Interviewer: The target is fungal autophagy-related protein 101, possibly one domain of it: MEPRRRPEYHIDIFADLACVKDVVKAILHTIFFHRYFTSILPLTRDLLDLTLPAIDDVDLETLIEQRTMALVRAIEGTHQQRGRGQLVVQFFEKKRKKAYFFGRAEEDVCWEQWTLDVTLAQPRTETVRRAMTKSLEKAAHKIISIVNRDKDHIPPITTTDANPFPYQIVVNPKSVAENDWRPRIGLF

The starting design is a 64-residue minibinder: DEKELRALEFFAKVAKYQKKLKKVQKAYQESGDDSPEAFRRYQKARNKVEDDFDEYLLGFIAAR

In silico complex, binder last:
């Protein structure tokens, strides 16, 4: 019996070292803007001639900053793969297992995943700067198009005062040989 | 100035969007109707609110 596959989306990011932190953060905020199911305080942020939505939420921003900094350090770090990095965002729901126990056992079940593939832009030229701007615009539009098209898989929202869905941000998840840390969704 | 007007418009659109979403969610939760038909009506109503906002947002990002 094969487990069911959740939607998995892929976003390409092209940014130089000077802006890669801000670009990755902007893309993360764009994703969360559409997957944060409680009231938000909106922000706008200007980046590479674009104005993008963001969320004024201290806990979310702290996580995004910490994970983005870790990504940048890894891109600069020891196992160089030509200035490339990967960041994975996962959204979960708490699910009760009730079929055989009528019980209260809960597990986190991933219902959506985003993979951001980051390529460092070089050299620092006007041509490369325009390519970075175009890449950011394309990424933002792709995210909004995806979230607009794909909504029916979102689990029922059972809370009113807080975001009901746990999330995580993973920096450079391990290779295929080490893929077993990823949860598998297929409870029947 | 123009930038400030765009930001104020954006904030107003988000507030309206969130108010509409909250109404749709609250109506579904308070109905007590957990039938598949009620859930599908809720999804359709929610999707329309999101479609309208996303159409605005795509234009907002494109206009610099």
């Amino acid at each position: 019996m094969e487990p069911r596959r959740r939607p998995e989306y892929h976003i390409d990011i092209f940014a130089d070292l000077a802006c890669v932190k801000d670009v990755v953060k902007a893309i993360l905020h764009t994703i969360f803007f559409h997957r944060y199911f409680t009231s938000i305080l909106p922000l706008t942020r200007d980046l590479l001639d674009l104005t993008l939505p963001a969320i004024d939420d201290v806990d979310l921003e702290t996580l995004i900053e910490q994970r983005t900094m870790a990504l940048v350090r890894a891109i600069e770090g020891t196992h160089q793969q030509r200035g490339r990095g990967q960041l994975v965002v996962q959204f979960f729901e708490k699910k009760r297992k009730k079929a055989y126990f009528f019980g209260r056992a809960e597990e986190d079940v991933c219902w959506e995943q985003w993979t951001l593939d980051v390529t460092l832009a070089q050299p620092r030229t006007e041509t490369v700067r325009r390519a970075m701007t175009k890449s950011l615009e394309k990424a933002a539009h792709k995210i909004i198009s995806i979230v607009n098209r794909d909504k029916d898989h979102i689990p029922p929202i059972t809370t009113t005062d807080a975001n009901p869905f746990p999330y995580q941000i993973v920096v450079n998840p391990k290779s295929v040989a080490e893929n077993d840390w990823r949860p598998r969704i297929g409870l029947f | 100035d123009e930038k400030e007007l765009r930001a104020l418009e954006f904030f107003a659109k988000v507030a309206k969007y969130q108010k509409k979403l909250k109404k749709v969610q609250k109506a579904y939760q308070e109905s007590g109707d957990d039938s598949p038909e009620a859930f599908r009506r809720y999804q359709k109503a929610r999707n329309k609110v999101e479609d309208d906002f996303d159409e605005y947002l795509l234009g907002f990002i494109a206009a610099r």

Where do they meet?

Designer: The binder lays two helices across target F33, the strand residues P42 to T44 and L50 to P53, a helix bearing H141, I144 and N148, and the loop around K151 to I157. All structures and binding changes here are computed predictions, unconfirmed by measurement.

Interviewer: What do R46A, N47L and A62L do in binder helix 2?

Designer: Predicted binding is far weaker. R46 originally rests against target F37, while N47 touches target K151 and hydrogen-bonds to target D152. The candidate cannot be placed reliably, so its new contacts are unknown. The starting design remains the base until something beats it.

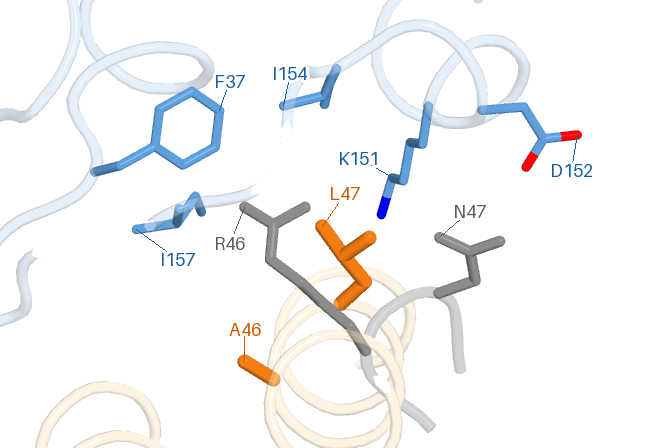
N47L and R46A near target F37, K151 and D152, with old side chains gray, new ones orange and target residues blue. Throughout, dashed lines are the polar contacts of just the one model drawn; the text follows the consensus of the predictions, so the two can differ.

Interviewer: And F11M and K22M in helix 1, with D54E in helix 2?

Designer: That candidate comes out behind in the prediction. Methionine at 11 keeps target P42 but loses L43, which the broader ring reaches. The longer E54 hydrogen-bonds to target N148 instead of H34. Position 22 only grazes the target either way.

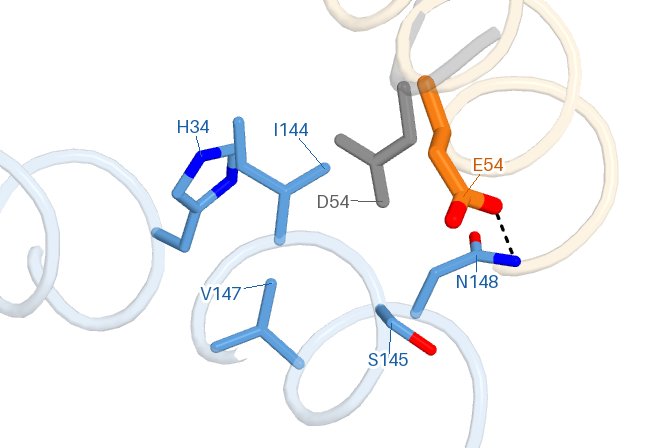
D54E beside target H34, I144 and N148.

Interviewer: What about F39I and G59K in helix 2?

Designer: They are computed to be unfavorable. Isoleucine still meets target P156, and position 59 has no lasting contact before or after. Neighboring contacts shift in both directions, leaving the cause unclear.

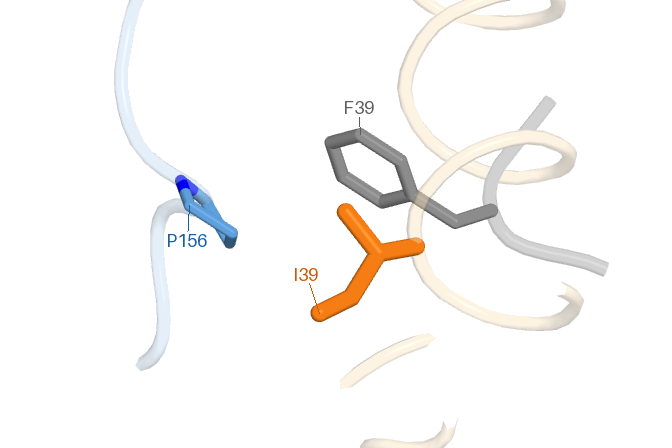
F39I beside target P156.

Interviewer: How do D54V and L57K fare, a helical turn apart?

Designer: They are predicted to weaken binding. V54 keeps only target N148, while K57 takes over the hydrogen bond to target H34 but loses target P53. A charge may be poorly suited to the place leucine fills beside target I144.

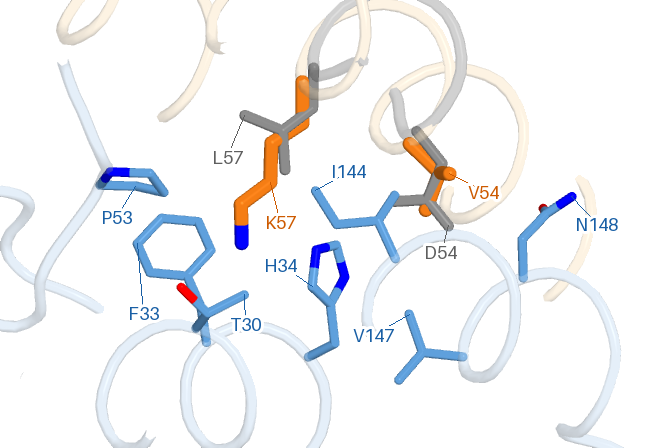
L57K and D54V among target H34, P53, I144 and N148.

Interviewer: Suppose each helix gains a polar ring, through F10Y and F53H?

Designer: The prediction puts that far behind. Both phenylalanines lie against target F33. Y10 leaves it and hydrogen-bonds to the target L43 backbone, while H53 only brushes it. This suggests nonpolar cover on F33 is worth more than the added bond.

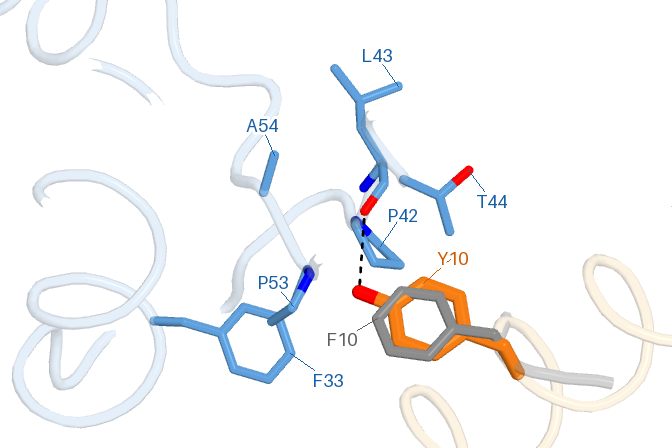
F10Y with target F33, P42, L43, T44 and P53.

Interviewer: What happens with Q43K and D51F in helix 2?

Designer: Predicted binding is weaker. K43 preserves the hydrogen bond to the target D152 backbone. F51 leans on target N148 but cannot make aspartate's salt bridge with target K151, plausibly the costlier change.

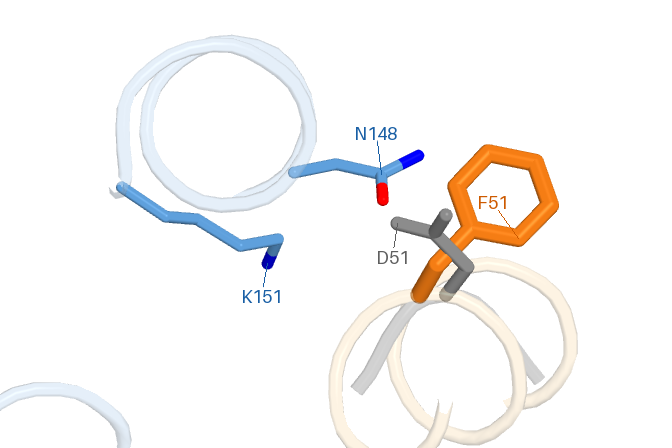
D51F near target N148 and K151.

Interviewer: And L21G in helix 1, plus E50D and D54Q?

Designer: The combination is computed to be unfavorable. The shorter D50 scarcely reaches target K151, and Q54 keeps the bond to target H34 but loses I144. L21 has no stable target contact, though glycine could loosen its helix.

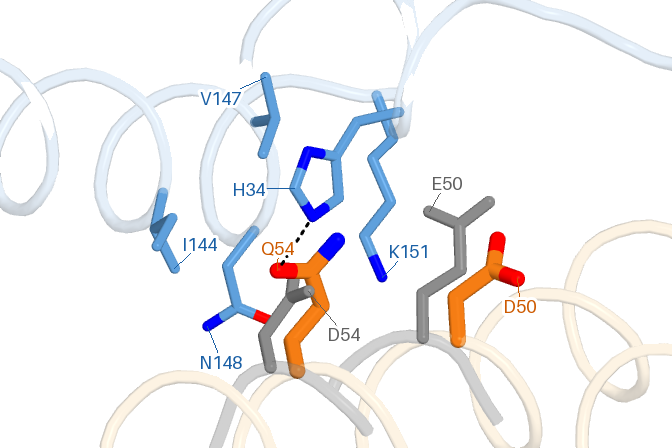
D54Q and E50D with target H34, I144, N148 and K151.

Interviewer: What of V14F in helix 1, Q43A, and R64K at the tail?

Designer: They are predicted to weaken binding greatly. F14 adds target I40 to valine's contacts, but A43 loses the bond to target D152, and K64 loses the salt bridge with target E137. Those losses may matter, or the ring may be too bulky.

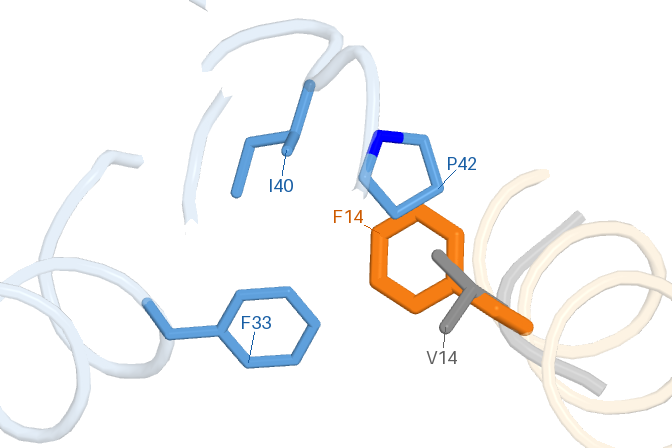
V14F beside target F33, I40 and P42.

Interviewer: How about R46D and E50V, facing the target loops?

Designer: This pair falls behind in the prediction. V50 still touches target K151, but aspartate at binder position 46 loses target F37 and finds no steady replacement. Its shorter reach or reversed charge could be responsible.

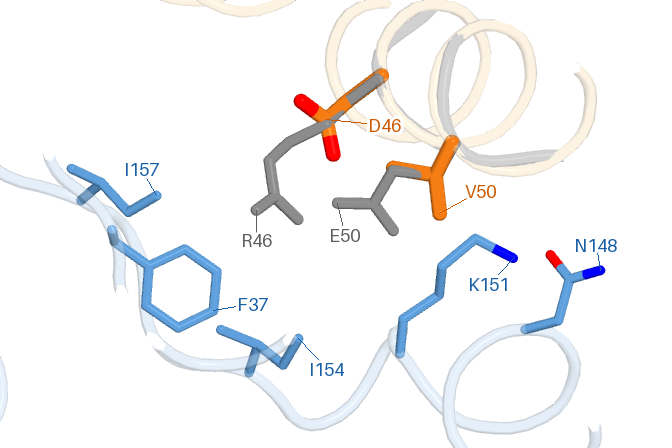
E50V and R46D near target F37, K151 and I154.

Interviewer: And Q25M in helix 1, with F53Y and L58K in helix 2?

Designer: Computed binding is much weaker. M25 touches target I157 and T160 but gives up glutamine's bond to the I157 backbone. Y53 stays on target F33, while K58 loses target H141. Adding a hydroxyl and a charge to this largely nonpolar patch may be the problem.

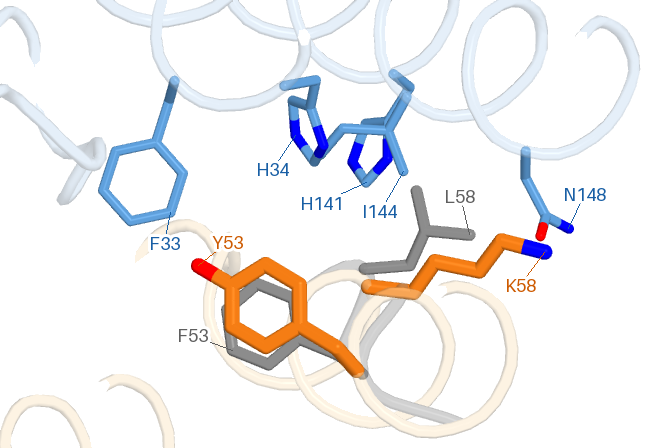
L58K and F53Y among target F33, H141 and I144.

Interviewer: What do R6L, early in helix 1, and L58V do?

Designer: Predicted binding is about unchanged, so the starting design stays. L6 drops the hydrogen bond to target T51, and the smaller V58 only skims target H141 and I144. Those contacts seem dispensable, which hints that any cost of lysine at 58 comes from its charge.

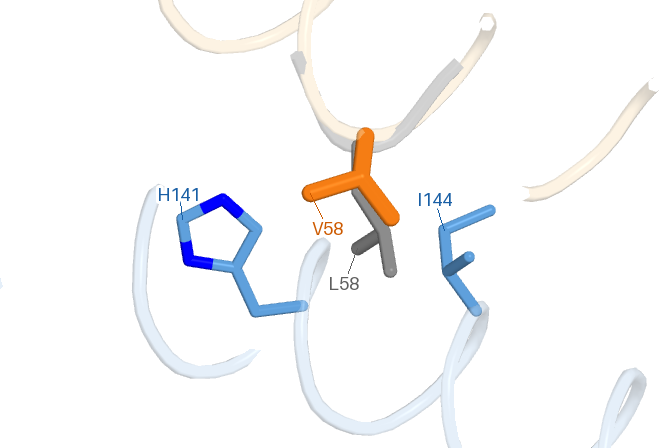
L58V beside target H141 and I144.

Interviewer: What if D54E comes with R6K and R64I?

Designer: That is computed to be unfavorable. E54 trades the bond to target H34 for a salt bridge with target K151. K6 loses the bond to target T51, and I64 lets go of target L50 and E137. Both D54E candidates trail, though neither isolates that mutation.

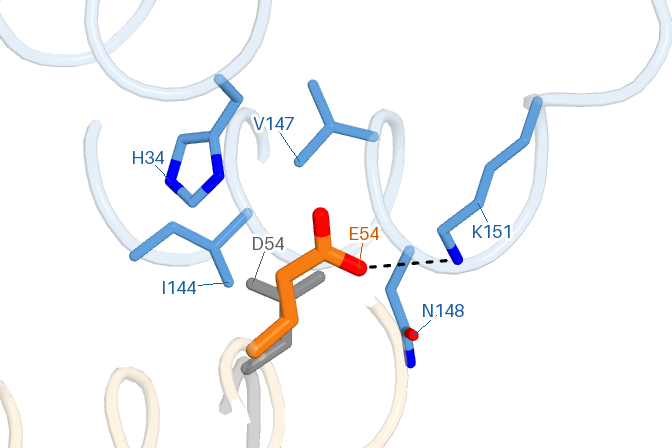
D54E with target H34, V147, N148 and K151.

Interviewer: And Y42T with R46F, along helix 2?

Designer: They come out far behind in the prediction. Originally Y42 grazes target I157 and R46 meets target F37. No dependable bound arrangement emerges, so contacts cannot explain the result, but position 46 again looks sensitive.

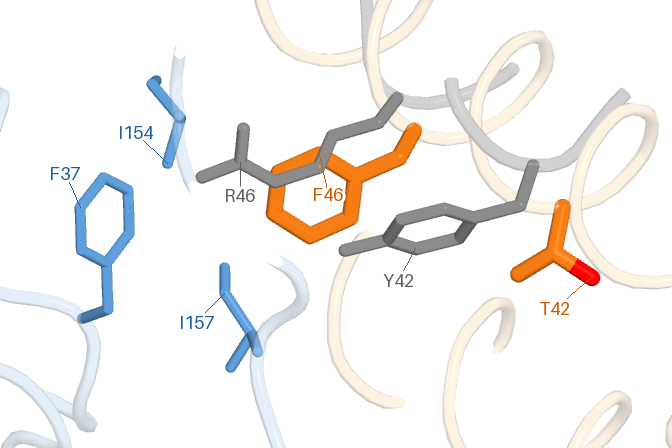
R46F and Y42T near target F37, I154 and I157.

Interviewer: How do Q25N and F60W, late in helix 2, fare?

Designer: They are predicted to strengthen binding, making this the best design so far. The larger W60 spans target T44 as well as T51, a plausible source of the gain. N25 still touches target I157 without the hydrogen bond, while binder Q18 gains bonds to the target F37 and S39 backbone. Both mutations carry forward, with credit unresolved.

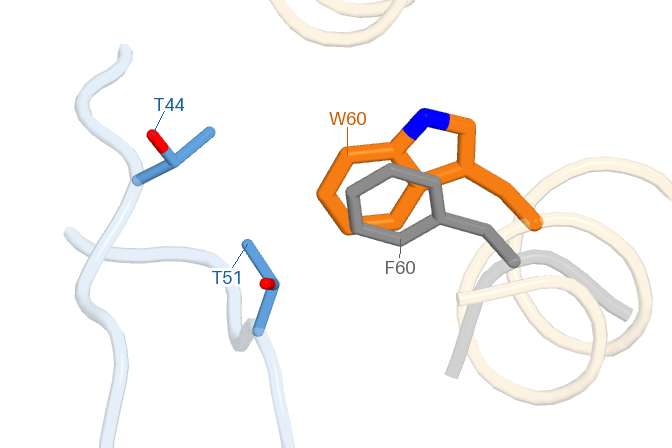
F60W beside target T44 and T51.

Interviewer: On that design, what do F11H and Q43K do?

Designer: Predicted binding is far weaker, and neither is kept. K43 retains the bond to target D152 but packs less against it, and binder Q18 loses its new bonds. Histidine at 11, like methionine, loses target L43, suggesting this strand prefers a broad nonpolar ring.

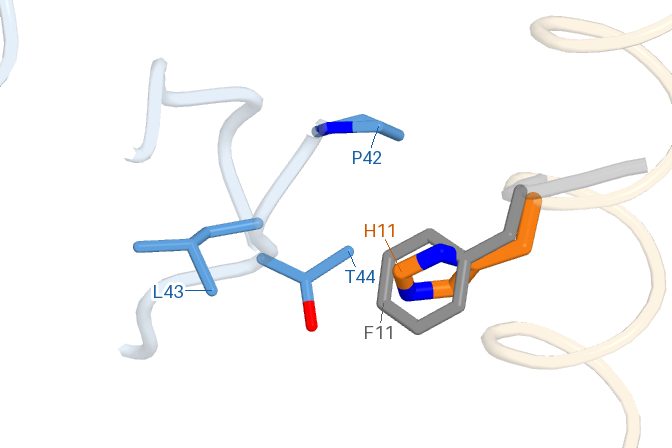
F11H with target P42, L43 and T44.

Interviewer: And A15R in helix 1, E55N in helix 2, and R64Q?

Designer: This candidate comes out ahead of the best design so far in the prediction, and all three are kept. N55 hydrogen-bonds to target N148, where glutamate has no steady partner. Q64 exchanges arginine's links to target D49 and E137 for contact with target L50 and T51, including a bond to the T51 backbone. Position 15 stays unengaged, so the new amides are the likelier contributors.

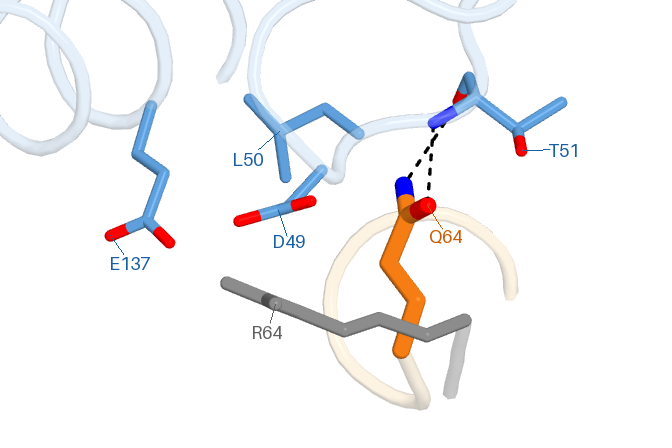
R64Q among target D49, L50, T51 and E137.

Interviewer: Which design is best overall?

Designer: The one carrying A15R, Q25N, E55N, F60W and R64Q, with a confidently modelled interface and predicted binding far stronger than at the start: DEKELRALEFFAKVRKYQKKLKKVNKAYQESGDDSPEAFRRYQKARNKVEDDFDNYLLGWIAAQ

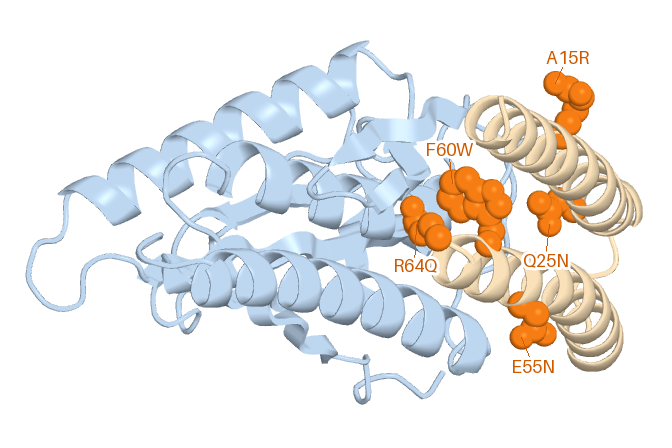
The whole final complex, target pale blue and binder pale orange, with side chains that differ from the start as orange spheres.

Interviewer: What does this target want from a binder?

Designer: The predictions favor a nonpolar center: binder F10, F11, V14 and F53 over target F33 and the adjoining strand, with binder L57 on target I144 and W60 across target T44 and T51. Around it, they favor binder acids D51 and D54 near target K151, amides at 55 and 64, and a long R46, which in the final design hydrogen-bonds to the target I154 and P155 backbone.

They disfavor polar rings at binder positions 10, 11 and 53, lysine at 57 or 58, and replacing R46 or D54. Because the mutations come in groups, each of these preferences remains an inference.